Researcher: The target is a Nif11 domain-containing protein from Solidesulfovibrio, and the sequence here may be just one domain of it. The site is mostly helical and chemically mixed: a basic patch, an acidic patch, and exposed aromatic and methionine side chains between them. A binder has to match both charges and still bury something greasy. These are the two chains.

Target: MPPHTPAFSPNLQWLPRRRSAMTMDNVRRLYERFETDKELRKKLYMAEGKDAREAALREAGLFFTDAEFDEMIDPLHVKCQTVEEAERFFEFRNWWDMLRRS

Starting binder, 83 residues: MEEREREREARFRLLESFFRVFSEAKRLYEEAKRRGDERAVRSLKSFLRRLHRRFGERMRRRRFPPRFIRYVLRLFRRFERRD

A model of the two together, with the target as the first chain:
Amino acid sequence: MPPHTPAFSPNLQWLPRRRSAMTMDNVRRLYERFETDKELRKKLYMAEGKDAREAALREAGLFFTDAEFDEMIDPLHVKCQTVEEAERFFEFRNWWDMLRRS
Amino acid sequence: MEEREREREARFRLLESFFRVFSEAKRLYEEAKRRGDERAVRSLKSFLRRLHRRFGERMRRRRFPPRFIRYVLRLFRRFERRD
């Protein structure tokens, strides 16, 4: 089956130059799953401490550092087009702040 | 140590049940605002304030860390005023 455009298998090692850019996108991916994935929320909540929480993120393929989370706040907030979207985003940020301040 | 994990899971369940009720009530509140139903808006705001008080009391009785109580307070900030 010939690839159309986005699905072909290029050599990915040279396409993403920096791992931090890929891991910063994981903040957005967690936000997308936050409201609907109760099992992910439970796993992250039940993790005791930063190391366990980061391990849970790695298991989910969503690892990011605290610095990467902080750096993504403004870019994600700017993308909100309604007051309701901004409120939802700040609920997510406040939820993560609640977990990581242990 | 299994007792500590059971208590943490019970706290998670309490937070999740709150999240579910709050999200539905908030959705109904926003719908009532959009259609101009002022009686429903006042009623849902009153319900959300009562929900906040009930949940805050339960969280304190279960000795939640203060950061969890602050999280709940942030969710209710816009509903704290009576009018």
């Amino acid at each position: 089956m010939p690839p159309h455009t986005p699905a072909f298998s290029p050599n990915l090692q040279w396409l993403p130059r920096r791992r931090s850019a890929m891991t910063m996108d994981n903040v957005r991916r967690l936000y997308e799953r936050f409201e609907t994935d109760k099992e992910l929320r439970k796993k992250l909540y039940m993790a005791e401490g930063k190391d366990a929480r980061e391990a849970a993120l790695r298991e989910a393929g969503l690892f990011f550092t605290d610095a990467e989370f902080d750096e993504m706040i403004d870019p994600l907030h700017v993308k909100c087009q309604t007051v309701e979207e901004a409120e939802r985003f700040f609920e997510f940020r406040n939820w993560w702040d609640m977990l990581r301040r242990s | 140590m299994e007792e500590r994990e059971r208590e943490r899971e019970a706290r998670f369940r309490l937070l999740e049940s709150f999240f579910r009720v709050f999200s539905e009530a908030k959705r109904l509140y926003e719908e009532a605002k959009r259609r101009g139903d002022e009686r429903a808006v006042r009623s849902l705001k009153s319900f959300l304030r009562r929900l906040h008080r009930r949940f805050g009391e339960r969280m304190r009785r279960r000795r939640f860390p203060p950061r969890f109580i602050r999280y709940v307070l942030r969710l209710f900030r816009r509903f704290e005023r009576r009018d």

Modeller: Structures and outcomes are both computed here: each effect on binding is predicted by scoring model-built interfaces, not measured. In the starting model, the binder's helices 1 and 3 make the contacts. Arg4, Arg8, Glu9, Phe12, Leu15 and Glu16 face the target's Lys38 to Glu48 stretch. Lys26 reaches the target's Glu87 and Glu91, while Phe68 and Tyr71 on helix 3 cover Met98.

Researcher: Start with Phe12 on helix 1. Its ring packs against the target's Lys38, Arg41, Lys42 and Tyr45. What does Phe12 to Glu do to binding, given all that positive charge?

Modeller: It weakens predicted binding, so the starting design remains the baseline. The model gives no reliable placement for Glu12, so its contacts can't be read. A plausible inference is that an acid, even beside basic residues, doesn't replace the ring's packing on Tyr45 and its neighbours.

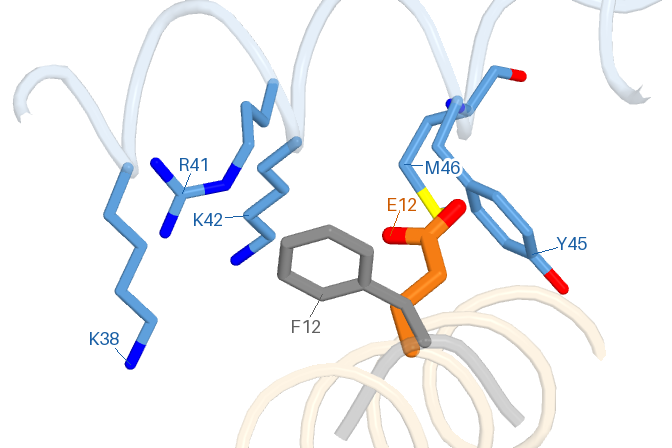
Binder Phe12 (gray) to Glu (orange), laid onto the earlier pose, with target Lys38, Arg41, Lys42, Tyr45 and Met46 in blue. Here and below, any dashes link polar atoms that lie close in one sampled model; the text follows the consensus of the predictions, so the two can differ.

Researcher: Further along helix 1, Glu30 sits near the target's Glu87, acid facing acid. Quick question: does Glu30 to Tyr make the binder bind the target better?

Modeller: Yes, predicted binding goes up by a large margin, and this design becomes the baseline. Tyr30 packs on the target's Val83 and Glu84. The likely reason is that a repulsive charge is gone and an aromatic side chain now covers that surface.

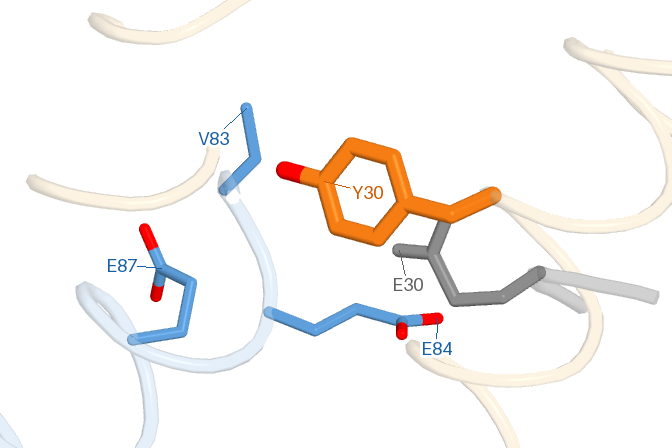
Binder Glu30 to Tyr, with target Val83, Glu84 and Glu87.

Researcher: On helix 3 of this baseline, Arg78 forms a salt bridge with the target's Glu87 and packs on Phe90. Does the Arg78 to Gln variant represent an improvement in binding to the target?

Modeller: No, a regression in the predictions; the baseline stands. Gln78 still packs on Phe90 and hydrogen-bonds to the target's Asn94, and Tyr30 picks up a hydrogen bond to Glu87. Gln is neutral, though, so the salt bridge is lost, which may be what costs the design.

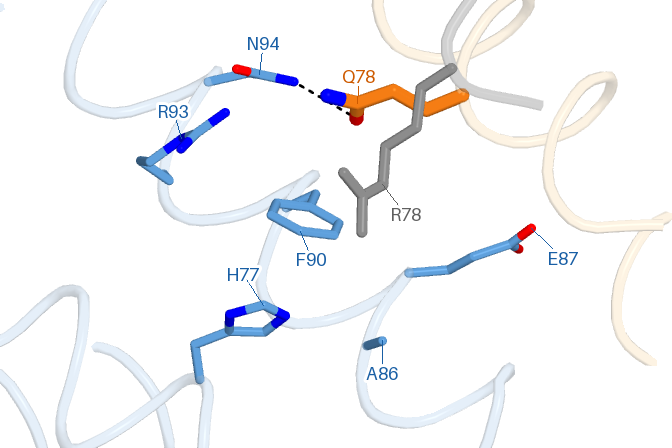
Binder Arg78 to Gln, with target His77, Ala86, Glu87, Phe90, Arg93 and Asn94.

Researcher: Now two substitutions together on helix 1. Arg8 packs on the target's Tyr45, Met46 and Glu48, and its side chain hydrogen-bonds to the backbone of Tyr45. Lys26 forms salt bridges with Glu87 and Glu91. Would Arg8 to Lys plus Lys26 to Tyr strengthen how the binder grips the target?

Modeller: No, the predicted grip weakens greatly, and the baseline is unchanged. Lys8 keeps much of the old role: it still bonds to the target's backbone and adds a salt bridge with Glu48. Tyr26 finds no steady contact. Losing Lys26's charge opposite two acids is the likelier cause, but this pair can't separate the two changes.

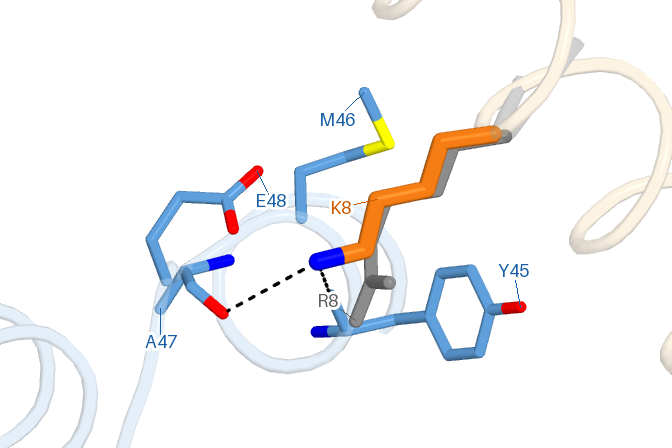
Binder Arg8 to Lys, from the design that also carries Lys26 to Tyr, with target Tyr45, Met46, Ala47 and Glu48.

Researcher: Next, Arg11 to Val with Arg74 to Phe. Arg11, on helix 1, only grazes the target's Tyr45. Arg74, on helix 3, packs on Phe90 and Asn94 and hydrogen-bonds to Asn94, though it lies close to the target's Arg101. What does the pair do to binding?

Modeller: It weakens predicted binding, so neither substitution is kept. Phe74 packs on Phe90, Glu91 and Asn94, and Val11 grazes Tyr45 much as Arg11 did. What disappears is Arg74's hydrogen bond and, elsewhere, Lys26's salt bridge with Glu87. Those polar losses may outweigh the added ring, though the pair leaves the blame shared.

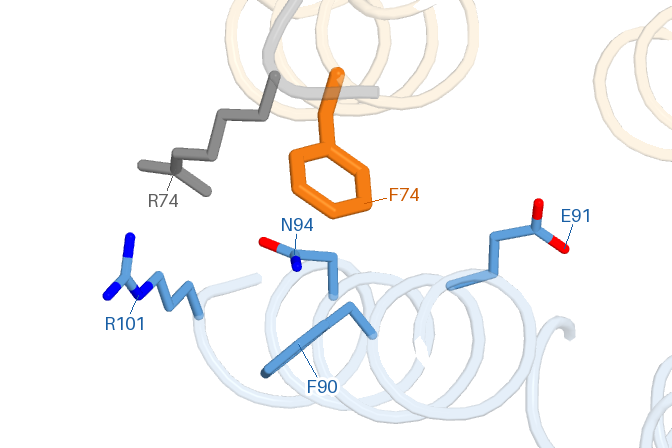
Binder Arg74 to Phe, from the design that also carries Arg11 to Val, with target Phe90, Glu91, Asn94 and Arg101.

Researcher: Arg8 again, this time to Tyr, together with Phe68 to Trp on helix 3. Arg8 has the contacts described before, and Phe68 packs on the target's Tyr45 and Met98. Quick question: does this pair make the binder bind better?

Modeller: No, it is predicted to bind far worse, and the baseline holds. Neither new side chain can be placed with confidence, so the contacts don't explain the drop. Both replacements are bulky and aromatic, and Tyr8 also gives up a positive charge near Glu48, but which one does the damage is unknown.

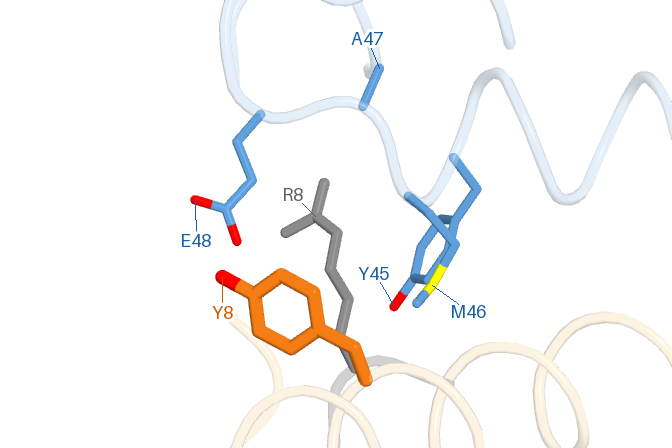
Binder Arg8 to Tyr, from the design that also carries Phe68 to Trp, with target Tyr45, Met46, Ala47 and Glu48.

Researcher: Take Glu16 to Asp with Phe22 to Tyr, both on helix 1. Glu16 forms a salt bridge with the target's Arg41, while Phe22 merely brushes Glu91. Does this variant represent an improvement in binding to the target?

Modeller: Yes, a plain improvement in the predictions, and both substitutions carry forward into a new baseline. Asp16 keeps the salt bridge with Arg41; Tyr22 has no steady contact. Nearby, Arg8 gains a hydrogen bond to the target's Ser102 and Leu15 now packs on Met98, while a few helix 3 contacts disappear. The contacts don't show which substitution helps.

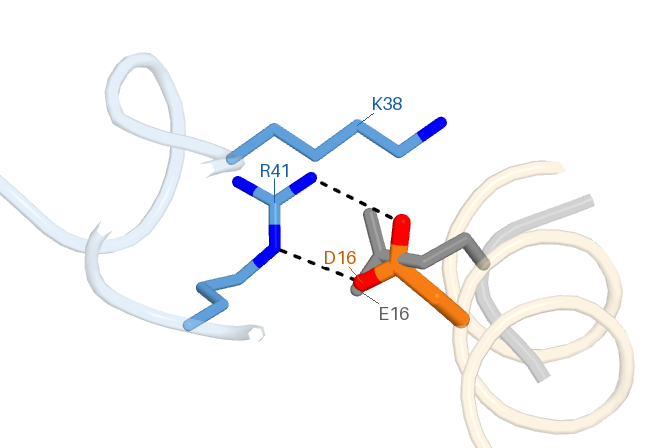
Binder Glu16 to Asp, from the design that also carries Phe22 to Tyr, with target Lys38 and Arg41.

Researcher: Back to Phe12, still packed on the target's Lys38, Arg41, Lys42 and Tyr45. Would Phe12 to His strengthen how the binder grips the target? It keeps a ring.

Modeller: No, the grip is predicted to weaken, and Phe12 stays. His12 packs on Arg41, Lys42 and Tyr45 but no longer on Lys38. Its ring is smaller and more polar than Phe's, which probably suits this greasy contact less well.

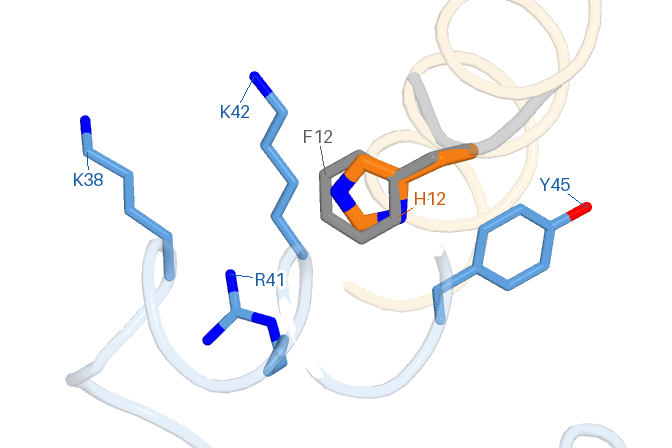
Binder Phe12 to His, with target Lys38, Arg41, Lys42 and Tyr45.

Researcher: In the current baseline, Phe68 on helix 3 packs on the target's Met98, Arg101 and Ser102. What does Phe68 to Ala do to binding?

Modeller: Nothing notable; predicted binding holds steady, and the baseline keeps Phe68. Ala68 touches only Met98, as expected for so small a side chain. Asp16 gains a salt bridge with the target's Lys38, while Arg8 loses its hydrogen bond to Ser102. Such gains and losses may roughly cancel.

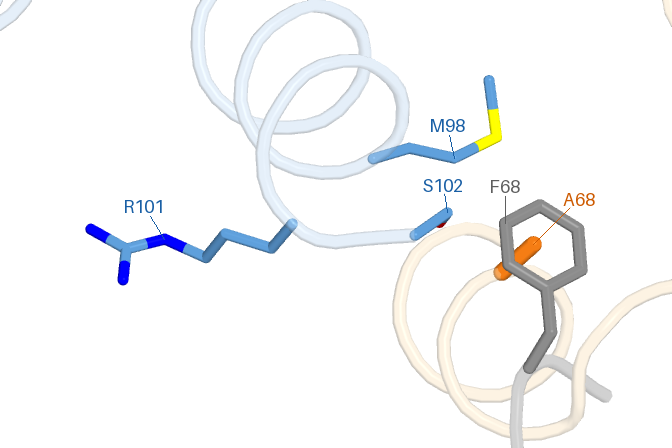
Binder Phe68 to Ala, with target Met98, Arg101 and Ser102.

Researcher: Another helix 1 pair: Leu15 to Asn and Arg34 to Gly. Leu15 packs on the target's Tyr45 and Met98, and Arg34 forms a salt bridge with Glu84. Quick question: does it bind better?

Modeller: No, much worse by prediction, so the baseline stays. Asn15 only skims Tyr45 and Met98, and Gly34 has no side chain with which to reach Glu84. A greasy contact and a charge pair are lost together. Either could account for the drop, and nothing here tells them apart.

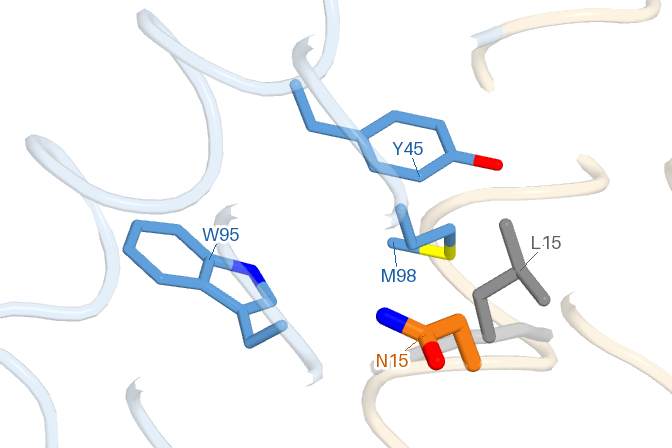
Binder Leu15 to Asn, from the design that also carries Arg34 to Gly, with target Tyr45, Trp95 and Met98.

Researcher: Consider Arg8 to Met with Phe12 to Tyr. Arg8 now hydrogen-bonds to Ser102 as well as to the backbone of Tyr45, and packs on the target's Tyr45, Met46 and Glu48. Phe12 has its usual four partners. Does this variant represent an improvement?

Modeller: No, a large predicted regression; both original residues remain. Met8 packs on Met46 and Glu48 but makes neither hydrogen bond. Tyr12 keeps Lys42 and Tyr45 and loses Lys38 and Arg41. Met can't replace Arg's charge and hydrogen bonding, which may explain part of the loss; the share due to Tyr12 is unresolved.

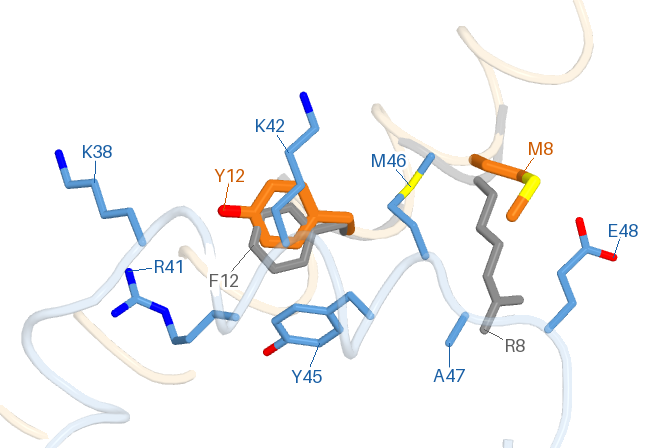
Binder Phe12 to Tyr and Arg8 to Met, with target Lys38, Arg41, Lys42, Tyr45, Met46, Ala47 and Glu48.

Researcher: What about a flexible greasy side chain at 12? Phe12 to Met comes with Arg20 to Gln, where Arg20 lies along the target's Arg41 despite the like charge. Would the pair strengthen the grip?

Modeller: No, it is predicted to weaken the grip severely, and the baseline is kept. Met12 packs only on Tyr45, and Gln20 hardly meets Arg41. Arg8 also loses its packing on Tyr45 and its bond to Ser102. Met lacks an aromatic ring, which may be why it covers less here, but Arg20 to Gln could contribute too.

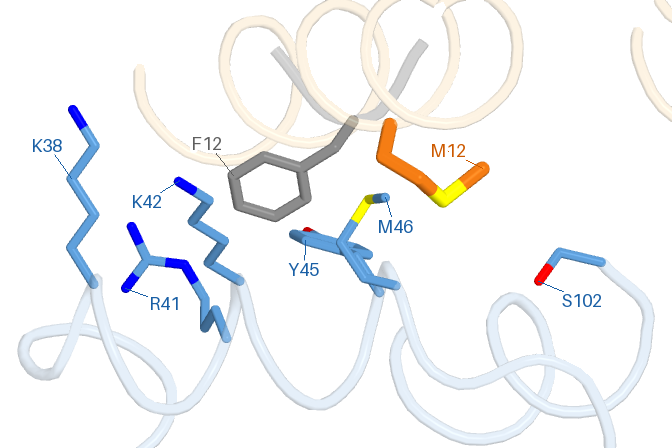
Binder Phe12 to Met, from the design that also carries Arg20 to Gln, with target Lys38, Arg41, Lys42, Tyr45, Met46 and Ser102.

Researcher: Turn to helix 3, with Arg67 to Asp and Tyr71 to Phe. Arg67 has no steady contact in this baseline. Tyr71 packs on the target's Asp97, Met98 and Arg101. What do these two do to binding?

Modeller: They strengthen predicted binding, a plain gain, and together they form the new baseline. Phe71 keeps Asp97 and Arg101 but drops Met98, and Asp67 comes only marginally near Arg101. Replacing a positive charge with a negative one near Arg101 may help, but the contact is faint and the two effects aren't separated.

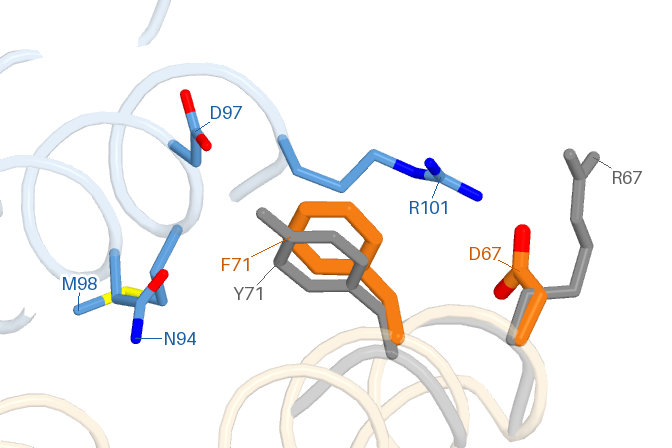
Binder Tyr71 to Phe and Arg67 to Asp, with target Asn94, Asp97, Met98 and Arg101.

Researcher: Now Arg8 to Ala with Tyr30 to Arg. Arg8 keeps its packing and both hydrogen bonds. Tyr30 packs on the target's Val83, Glu84 and Glu87 and hydrogen-bonds to Glu87. Quick question: does that make binding better?

Modeller: No, it is predicted to be far worse, and the baseline is untouched. Ala8 retains only Met46. Arg30 does form a salt bridge with Glu87, yet it loses Val83. Ala is too short and too inert to do what Arg8 did, a likely part of the cost, though Tyr30's loss may add to it.

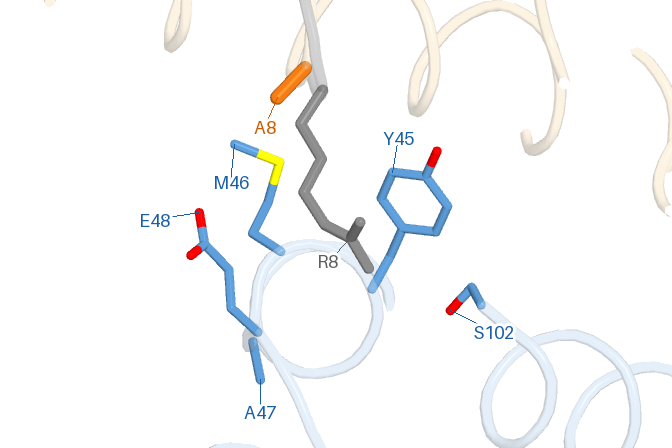
Binder Arg8 to Ala, from the design that also carries Tyr30 to Arg, with target Tyr45, Met46, Ala47, Glu48 and Ser102.

Researcher: Arg78 deserves a second look. In this baseline it no longer pairs with Glu87 and instead sits near the target's Arg93, like charge by like charge. Does the Arg78 to Gln variant represent an improvement now?

Modeller: No; predicted binding is neither better nor worse, and Arg78 is retained. Gln78 makes no steady contact. With no salt bridge left to lose, the swap probably has little to change, unlike the earlier test at this position.

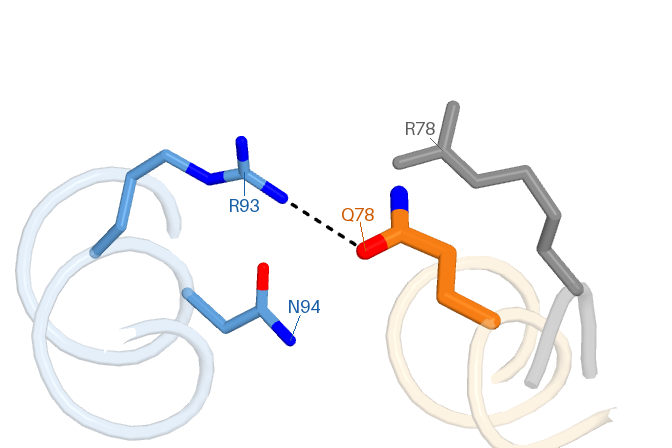
Binder Arg78 to Gln in the later baseline, with target Arg93 and Asn94.

Researcher: Next, Asp16 to Ser and Lys26 to Pro on helix 1. Asp16 holds the salt bridge with the target's Arg41; Lys26 packs on and pairs with both Glu87 and Glu91. Would these strengthen the grip?

Modeller: No, the predicted grip falls sharply, and neither is adopted. Ser16 has no steady contact, and Pro26 packs only on Glu87. All three salt bridges go, since neither new residue is charged. Proline also disfavours the middle of a helix, so the backbone may suffer as well. The split between the two is unknown.

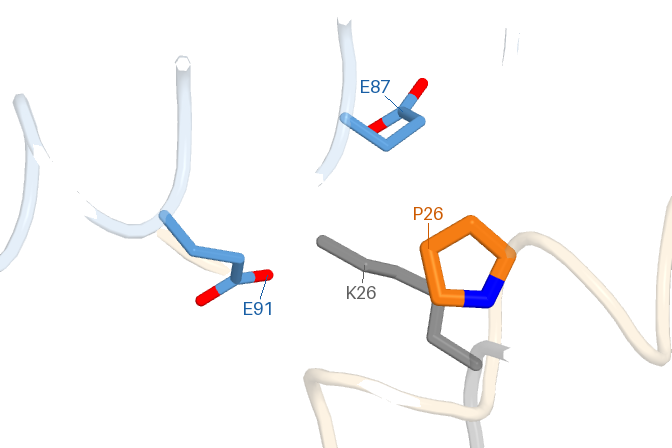
Binder Lys26 to Pro, from the design that also carries Asp16 to Ser, with target Glu87 and Glu91.

Researcher: Arg78 to Gln returns, paired with Arg11 to Gly. Arg11 now packs on the target's Tyr45, and Arg78 is still near Arg93. What does the pair do to binding?

Modeller: It weakens predicted binding, and the baseline stays put. Gly11 scarcely meets Tyr45; Gln78 packs on Glu87. Since Arg78 to Gln alone is neutral in this same baseline, the loss points towards Arg11 to Gly, or towards the combination. Glycine removes the side chain and tends to loosen a helix.

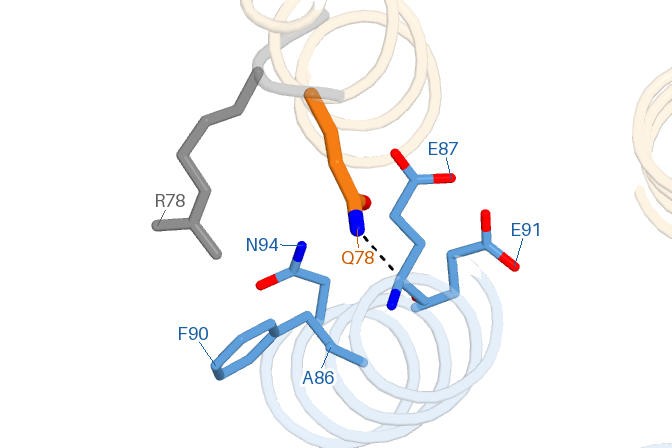
Binder Arg78 to Gln, from the design that also carries Arg11 to Gly, with the old binder laid onto the new pose and target Ala86, Glu87, Phe90, Glu91 and Asn94.

Researcher: Arg20 is close to the target's Arg41, and Arg74 has no steady contact in this baseline. Quick question: do Arg20 to Glu and Arg74 to Ile make the binder bind better?

Modeller: No, far worse by prediction, so both arginines stay. Yet Glu20 forms a salt bridge with Arg41, and Ile74 packs on Phe90 and Asn94. The contacts at the edited positions don't explain the result. Elsewhere, Phe19 loses its packing on the target's Trp95 and Met98, and Arg8 loses Ser102, which hints at a shifted fit.

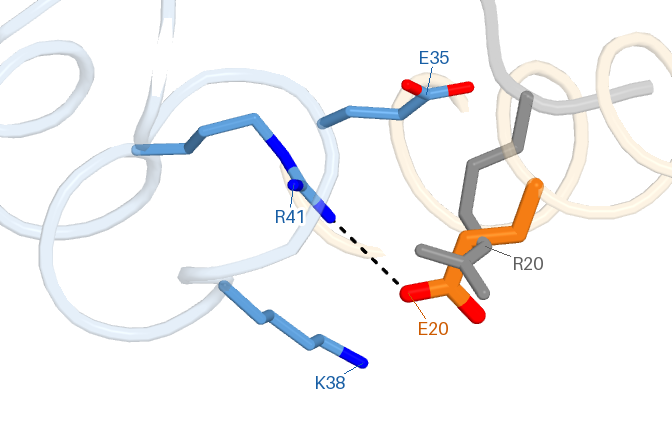
Binder Arg20 to Glu, from the design that also carries Arg74 to Ile, with target Glu35, Lys38 and Arg41.

Researcher: Near the start of helix 1, Arg4 forms a salt bridge with the target's Glu48. Does the Arg4 to His variant represent an improvement in binding?

Modeller: No; predicted binding is about the same, and Arg4 remains. His4 hydrogen-bonds to Glu48 and packs on it. One polar contact seems to stand in for another.

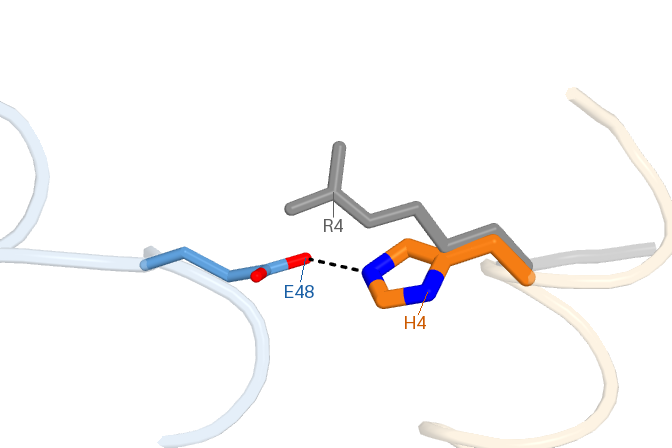
Binder Arg4 to His, with target Glu48.

Researcher: Which design leads overall, and what does it say about this target?

Modeller: The best is the one carrying Glu16 to Asp, Phe22 to Tyr, Glu30 to Tyr, Arg67 to Asp and Tyr71 to Phe. It is predicted to bind far better than the start, though whether it really binds is unknown.

Final design: MEEREREREARFRLLDSFFRVYSEAKRLYYEAKRRGDERAVRSLKSFLRRLHRRFGERMRRRRFPPDFIRFVLRLFRRFERRD

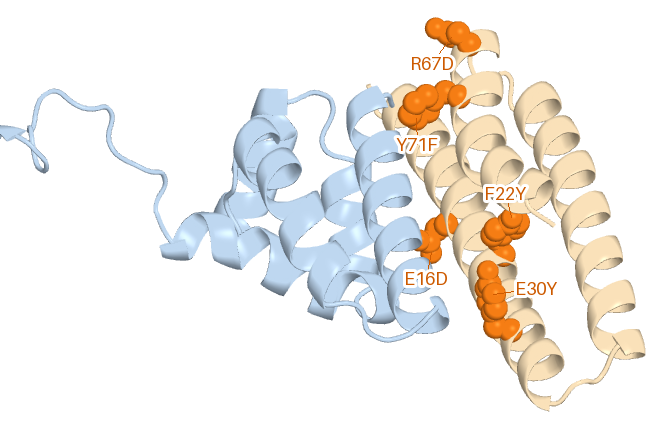
The whole final complex, target pale blue and binder pale orange, with the side chains that differ from the start as orange spheres.

Researcher: So what does this target want from a binder?

Modeller: The predictions favor a flat aromatic at position 12, over the target's Lys38, Arg41, Lys42 and Tyr45. Glu and His each do worse there alone, and Tyr and Met do worse in pairs. They also favor Arg at 8, able to pack on Tyr45 and Met46 while hydrogen-bonding to the target's backbone. Lys, Tyr, Met and Ala all appear in much weaker designs, always with a second substitution.

Position 30 favors Tyr over Glu beside the acidic patch, the clearest single gain. Lys at 26 suits Glu87 and Glu91; both designs that lose it fall sharply, though each has another change. An acid at 16 fits Arg41, and Leu at 15 suits Tyr45 and Met98, again with evidence only from pairs. Asp67 and Phe71 are favored together, not individually proven.

Some positions are forgiving: 4 accepts His and 68 accepts Ala, while 78 matters mainly when its Arg reaches Glu87. What to avoid is acid facing the acidic patch, polar or small replacements in the greasy centre, and proline or glycine within helix 1. A new contact is no guarantee either: the Glu20 and Ile74 design gains two and still falls far behind.